# Tuning a minibinder against an Amycolatopsis DUF7352 domain-containing protein

Target sequence: MTTIWKYPLEIADRQTLRMPAGARLLTAQLQHGHLTLWAEVDPAAEPEDRTIAIVGTGNPMPVGAAEYLATAQAWVGHLVWHVFEVFS

Starting binder sequence: MTIEQLKSQIAFAKGMIIFSDNPELYKEHKDAFAKKTEEIFAGLGFKLKLELDENGNFKIDFEAGSIKQNPIISKKDAEEILQELEDILEEMQ

Folding the sequences together gives this model.
Amino acid sequence: MTTIWKYPLEIADRQTLRMPAGARLLTAQLQHGHLTLWAEVDPAAEPEDRTIAIVGTGNPMPVGAAEYLATAQAWVGHLVWHVFEVFS
Amino acid sequence: MTIEQLKSQIAFAKGMIIFSDNPELYKEHKDAFAKKTEEIFAGLGFKLKLELDENGNFKIDFEAGSIKQNPIISKKDAEEILQELEDILEEMQ
């Protein structure tokens, strides 16, 4: 049985989320002003660490393999954050 | 985000609106506004510096690790930011 869980994100180069193994990352956006990630999860699966990177427009990409998830905008579009999962 | 952090951001947005229209008042309060702004955003994990330019716009230096963004915020932009923050506050109460 799978369901959808949310995970608050910090505005940071990298962060680790602990989520059920095999989770499928769906999207990220601001919810009530806070950058948030949604994932389809099996609550019975063992936890694993997933690494999220946030890149600002015009800033360098992280080194290594990355998979695009979403772009979020704050301050009516004046701050723009691109959210990736990174693999190392 | 806590209600207290949200209210601090609302006060910040109001400050930008007031000073965009009142550059002489900004000159008088520049250091206090900069210090308060730094404190508000440091509490959120961000480094934020600002300066009012000759056109009445705020030049912002936003930094979070290697994330660096430099928006220019007009009075109208600050009013829109304020409205967005106030809408969030209403939803949380």

The site on this DUF7352 domain-containing protein combined strands and loops. Target I11, A12, D13 and I54 met the binder around its third strand, target W75 to W81 faced its helices and strands, and target H32 and G33 lay at one edge.

All structures and changes in binding were computed, not measured. Each mutant was made from, and compared with, the best design so far, called the reference.

## F to I at position 41, L to E at 48, F to Y at 62 and D to A at 77

Against the reference, this mutant roughly tied on predicted affinity. Binder positions 41 and 48 stopped touching target W75, and position 77 kept its packing on target H78 but lost its hydrogen bond. The new Y62 packed against and hydrogen-bonded to target W81, so gains may have offset losses.

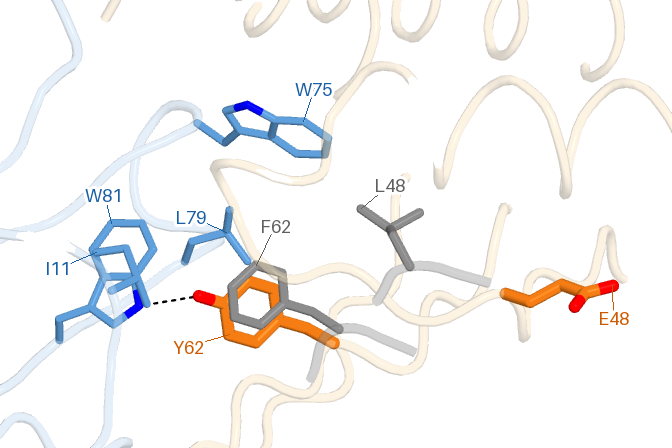
F to Y at 62 and L to E at 48 near target I11, W75, L79 and W81, with old side chains gray, new ones orange and target residues blue. These views use one predicted model apiece and draw its polar contacts as dashes; the description keeps to bonds found in a majority of the models.

## E to K at position 91

With lysine at 91, predicted affinity was essentially unchanged. The glutamate, in helix 3, had hydrogen-bonded to target H32, whereas lysine made no lasting contact. That peripheral bond seemed dispensable.

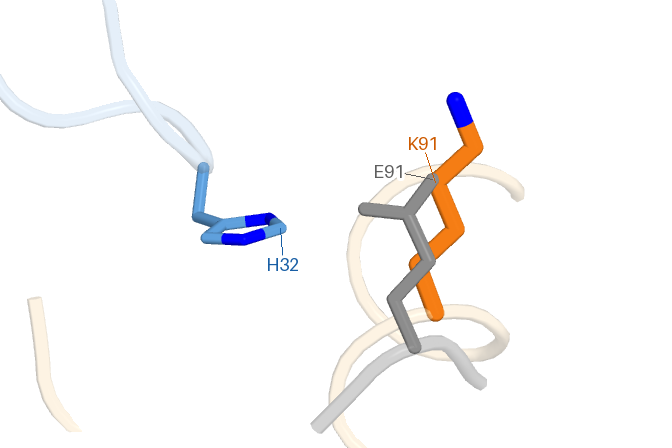
E to K at position 91 beside target H32.

## A to M at position 64

Methionine at 64 made an about equivalent binder in the model. Like alanine, it packed from strand 2 against target I11, and its extra length brought no apparent benefit.

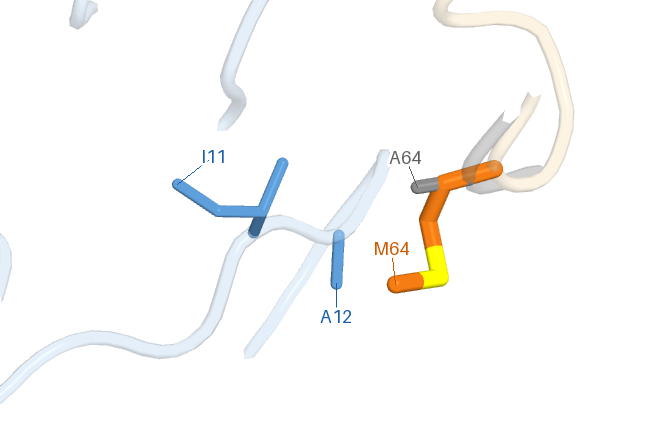
A to M at position 64 with target I11 and A12.

## A to L at position 64

The leucine mutant also drew level on computed affinity. It only grazed target I11, A12 and D13, while binder I67 lost contact with I11. The branched side chain was tolerated without settling into the surface.

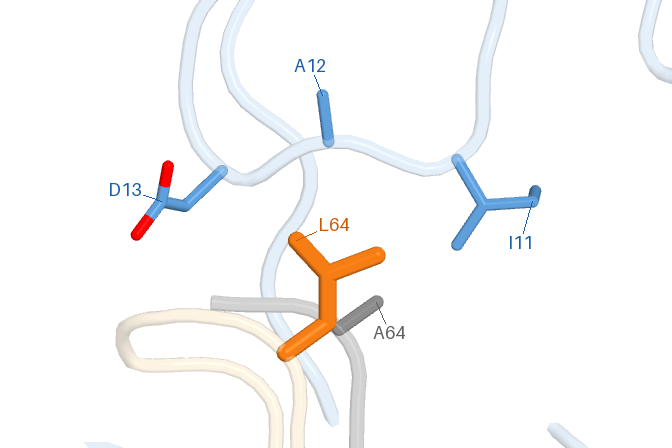
A to L at position 64 with target I11, A12 and D13.

## S to G at position 66

Once glycine occupied this loop position, predicted affinity was higher, and the mutant became the reference. Serine's hydrogen bonds to target D13 disappeared, and glycine only brushed D13 and N59. However, binder G65 formed a backbone-to-backbone hydrogen bond with D13, and binder I67 packed against it. Glycine allows backbone angles that other residues resist, which may have let the loop fit better.

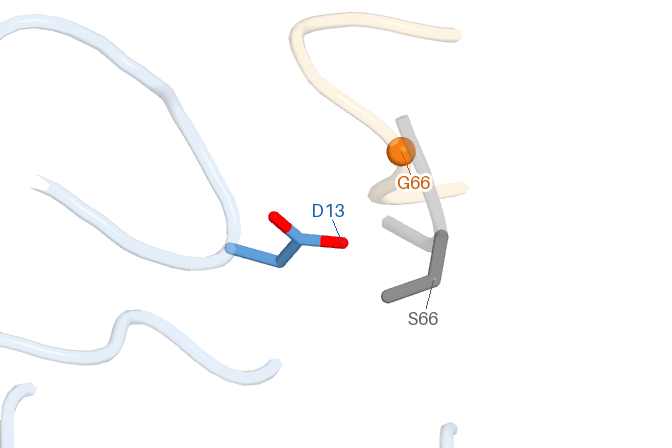
S to G at position 66 beside target D13.

## F to Y at position 12

Relative to the reference, tyrosine at 12 made a poorer predicted binder. The phenylalanine in helix 1 had packed on target W75, but tyrosine hardly reached it, and binder I60 lost contact with it too. The added hydroxyl probably suited this nonpolar cluster badly.

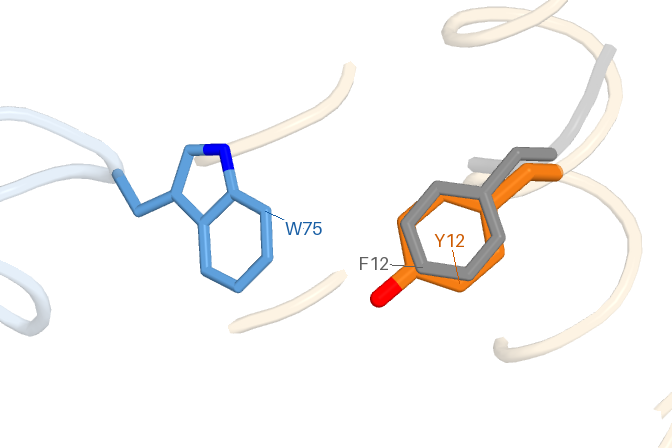
F to Y at position 12 beside target W75.

## F to L at position 62, G to K at 65, I to V at 67 and Q to H at 69

This mutant won on predicted affinity and became the reference. Binder L62 packed on target W75 and L79, where phenylalanine had touched L79 and W81. Binder K65 kept the backbone bond to target D13 and added packing on A12.

In strand 3, V67 retained isoleucine's contacts with target I11, A12, D13 and I54 but released W81. Binder H69 packed against and hydrogen-bonded to W81, giving up glutamine's bond to the target V80 backbone. No single replacement could be credited.

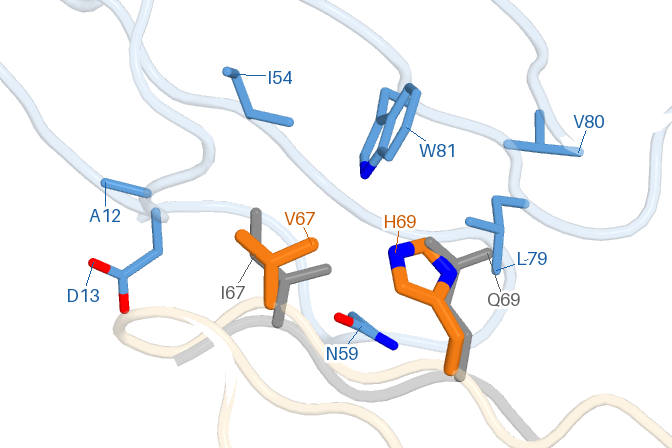
I to V at 67 and Q to H at 69 among target A12, D13, I54, N59, L79, V80 and W81.

## F to M at position 46

With methionine in this loop, computed affinity stayed about the same. Phenylalanine had packed against target I11, which methionine merely skimmed, so a ring seemed unnecessary here.

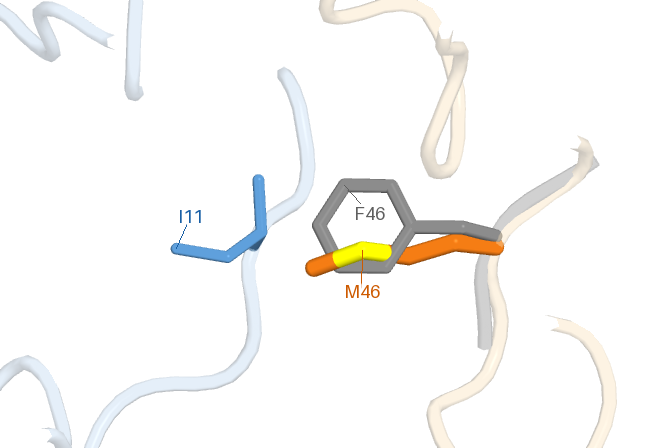
F to M at position 46 beside target I11.

## Q to P at position 9

Proline at 9 made a poorer binder in the model. Glutamine's faint contact with target W75 vanished, as did binder L62's packing there. Proline lacks the backbone NH that a helix uses for hydrogen bonding, so disturbance of helix 1 probably mattered more than the lost side chain.

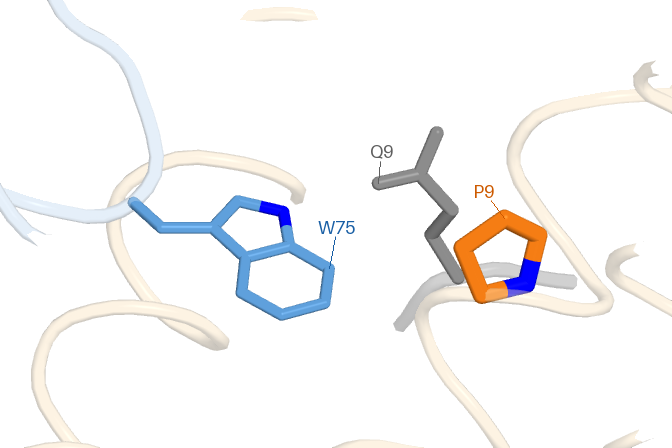
Q to P at position 9 near target W75.

## Q to L at position 9, H to Q at 69, I to P at 73 and I to M at 81

Against the reference, this mutant lost heavily on predicted affinity. Binder L9 still only grazed target W75, and M81 still packed on it. Binder Q69 exchanged target W81 for V80, while loop residue P73 gave up most of isoleucine's contact with target H78. Binder E84 also lost its hold on W75. Helix 3 may have shifted, but no individual cause was isolated.

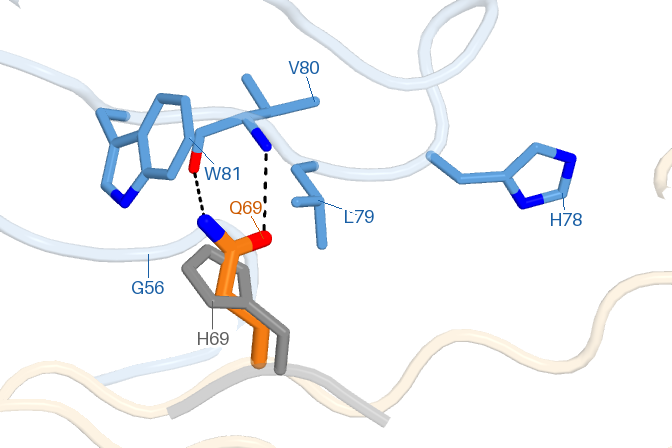
H to Q at position 69 with target G56, H78, L79, V80 and W81.

## K to H at position 68

Histidine at 68 left predicted affinity about where it was. Both residues hydrogen-bonded to target N59 through their backbone in strand 3, which probably explained why the side chain mattered little.

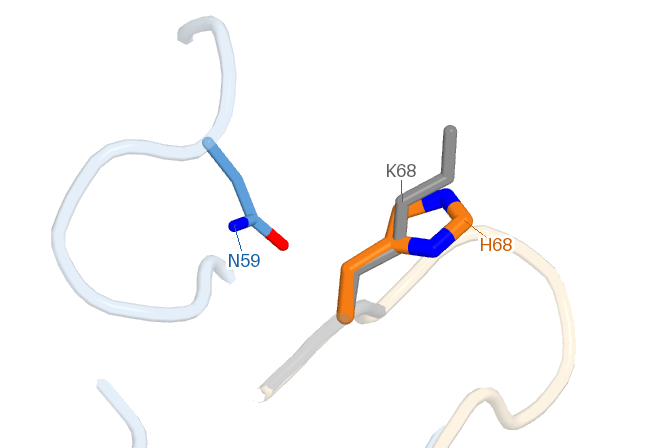
K to H at position 68 beside target N59.

## F to Q at position 46, I to T at 81, E to P at 84 and E to L at 91

Together, these replacements made a far poorer predicted binder. Binder Q46 left target I11, and L91 lost a slight contact with target H32, although T81 packed on target W75 and V76. Binder P84 lost glutamate's packing on W75 and V76 and its hydrogen bonds to their backbone. Proline within helix 3 was a plausible culprit, though not tested alone here.

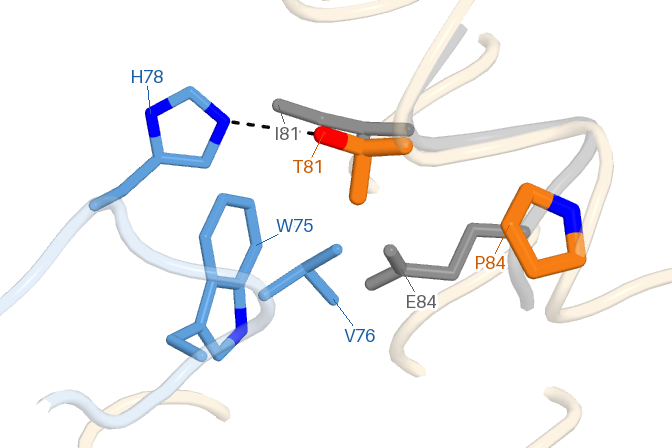
I to T at 81 and E to P at 84 near target W75, V76 and H78, with the old binder laid onto the new pose.

## A to M at position 64, in the updated reference

Methionine again tied on computed affinity. It packed on target I11 as alanine had, while binder F46 lost that contact and binder L62 left target W75 and L79. Extra bulk seemed to rearrange the packing without improving it.

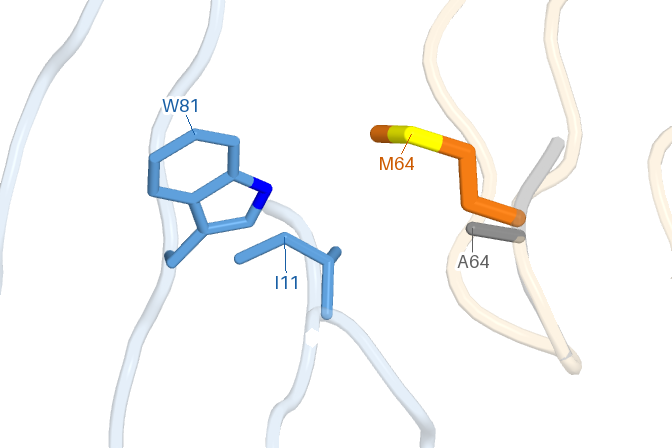
A to M at position 64 with target I11 and W81.

## I to P at position 81

Once proline stood at 81, predicted affinity was far lower. Isoleucine had packed on target W75, but the mutant could not be placed reliably on the target, so its contacts were unknown. Proline probably disrupted helix 3, which carried several interface residues.

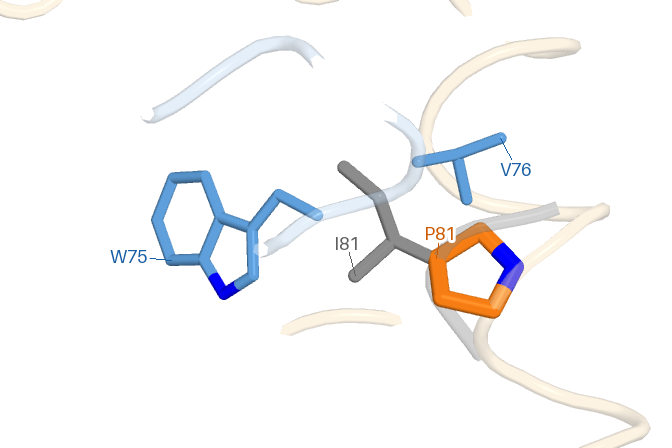
I to P at position 81 near target W75 and V76, with the mutant laid onto the earlier design's pose.

## E to D at position 63

Aspartate at 63 made a better predicted binder, which became the reference. Neither residue held a steady target contact from this strand 2 position. Elsewhere, binder P71 gained packing on target H78 and binder I88 on target G33, while binder H69 switched its hydrogen bond from target W81 to the V80 backbone. Other contacts were lost, and these shifts did not clearly explain the gain.

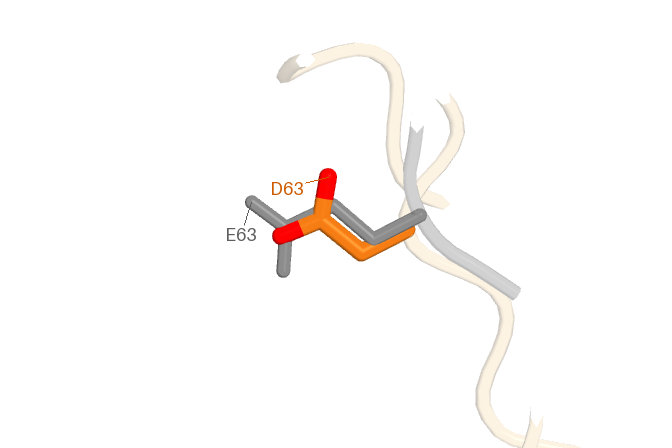
E to D at position 63, with no target residue close enough to be drawn.

## I to V at position 81

The valine mutant about matched the reference on predicted affinity. Though a carbon smaller than isoleucine, it still packed on target W75, suggesting some latitude in size here.

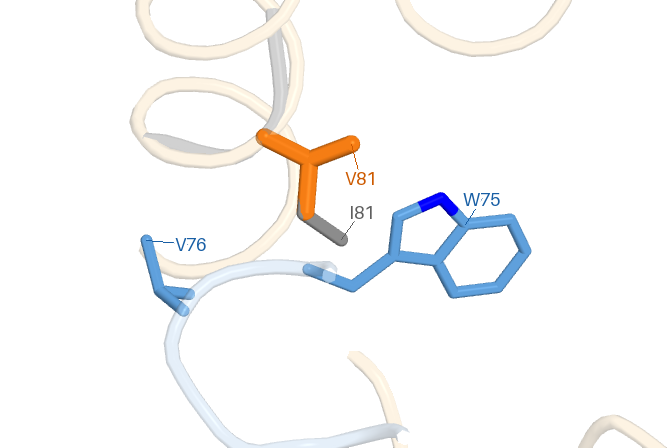
I to V at position 81 with target W75 and V76.

## E to K at position 84

With lysine at 84, computed affinity was lower. Glutamate had packed on target W75 and hydrogen-bonded to the backbone of W75 and V76, whereas lysine only brushed V76. A carboxylate can accept hydrogen bonds from backbone NH groups and lysine's side chain cannot, which likely explained the loss. Farther along helix 3, I88 and E91 also lost their target contacts.

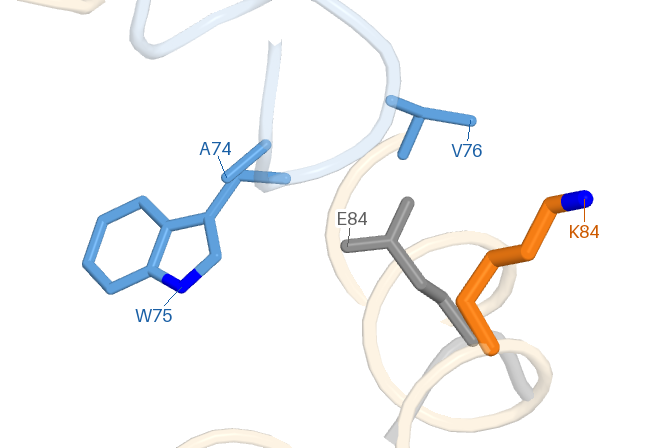
E to K at position 84 with target A74, W75 and V76.

## K to W at position 65

Tryptophan at 65 made a far poorer binder in the model, with no trustworthy bound arrangement. In the reference, lysine had formed a salt bridge with target E10, packed on A12 and bonded to D13 backbone to backbone. Glycine had earlier managed without the salt bridge, so the bulky ring may also have crowded the loop.

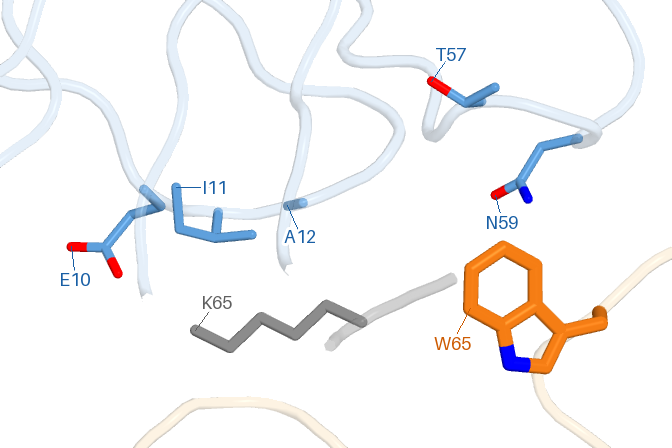
K to W at position 65 near target E10, I11, A12, T57 and N59, with the mutant laid onto the earlier design's pose.

## The final design

The best design overall carried F to L at position 62, E to D at 63, G to K at 65, S to G at 66, I to V at 67 and Q to H at 69. It was predicted to bind far better than the start, with a confidently modelled interface.

Final binder sequence: MTIEQLKSQIAFAKGMIIFSDNPELYKEHKDAFAKKTEEIFAGLGFKLKLELDENGNFKIDLDAKGVKHNPIISKKDAEEILQELEDILEEMQ

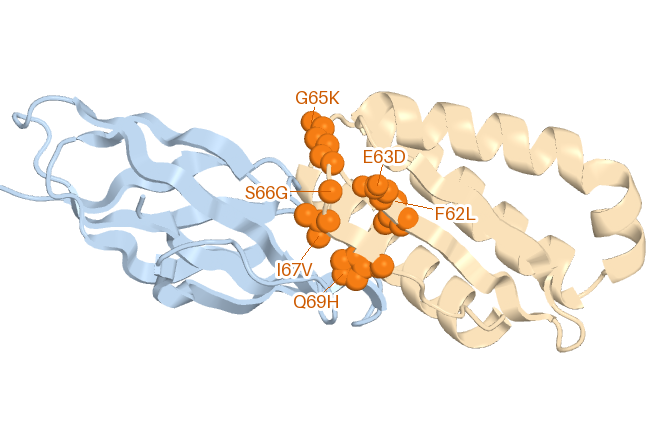
The final complex, with the target pale blue, the binder pale orange and side chains that differ from the start as orange spheres.

## What this target wanted from a binder

Around target W75, the predictions favored nonpolar packing from the binder, with phenylalanine at 12 and isoleucine or valine at 81. They also favored glutamate at 84, which bonded to the backbone of that target loop.

Along target E10 to D13, they favored glycine at binder position 66, beside a backbone hydrogen bond from 65. Lysine at 65, valine at 67 against target I11 and I54, and leucine at 62 and histidine at 69 against target L79 were supported as a group. Aspartate at 63 helped for unclear reasons, while positions 46, 64, 68 and 91 tolerated the single replacements tried.

The predictions argued against proline in the binder's helices, tyrosine at 12, lysine at 84 and tryptophan at 65.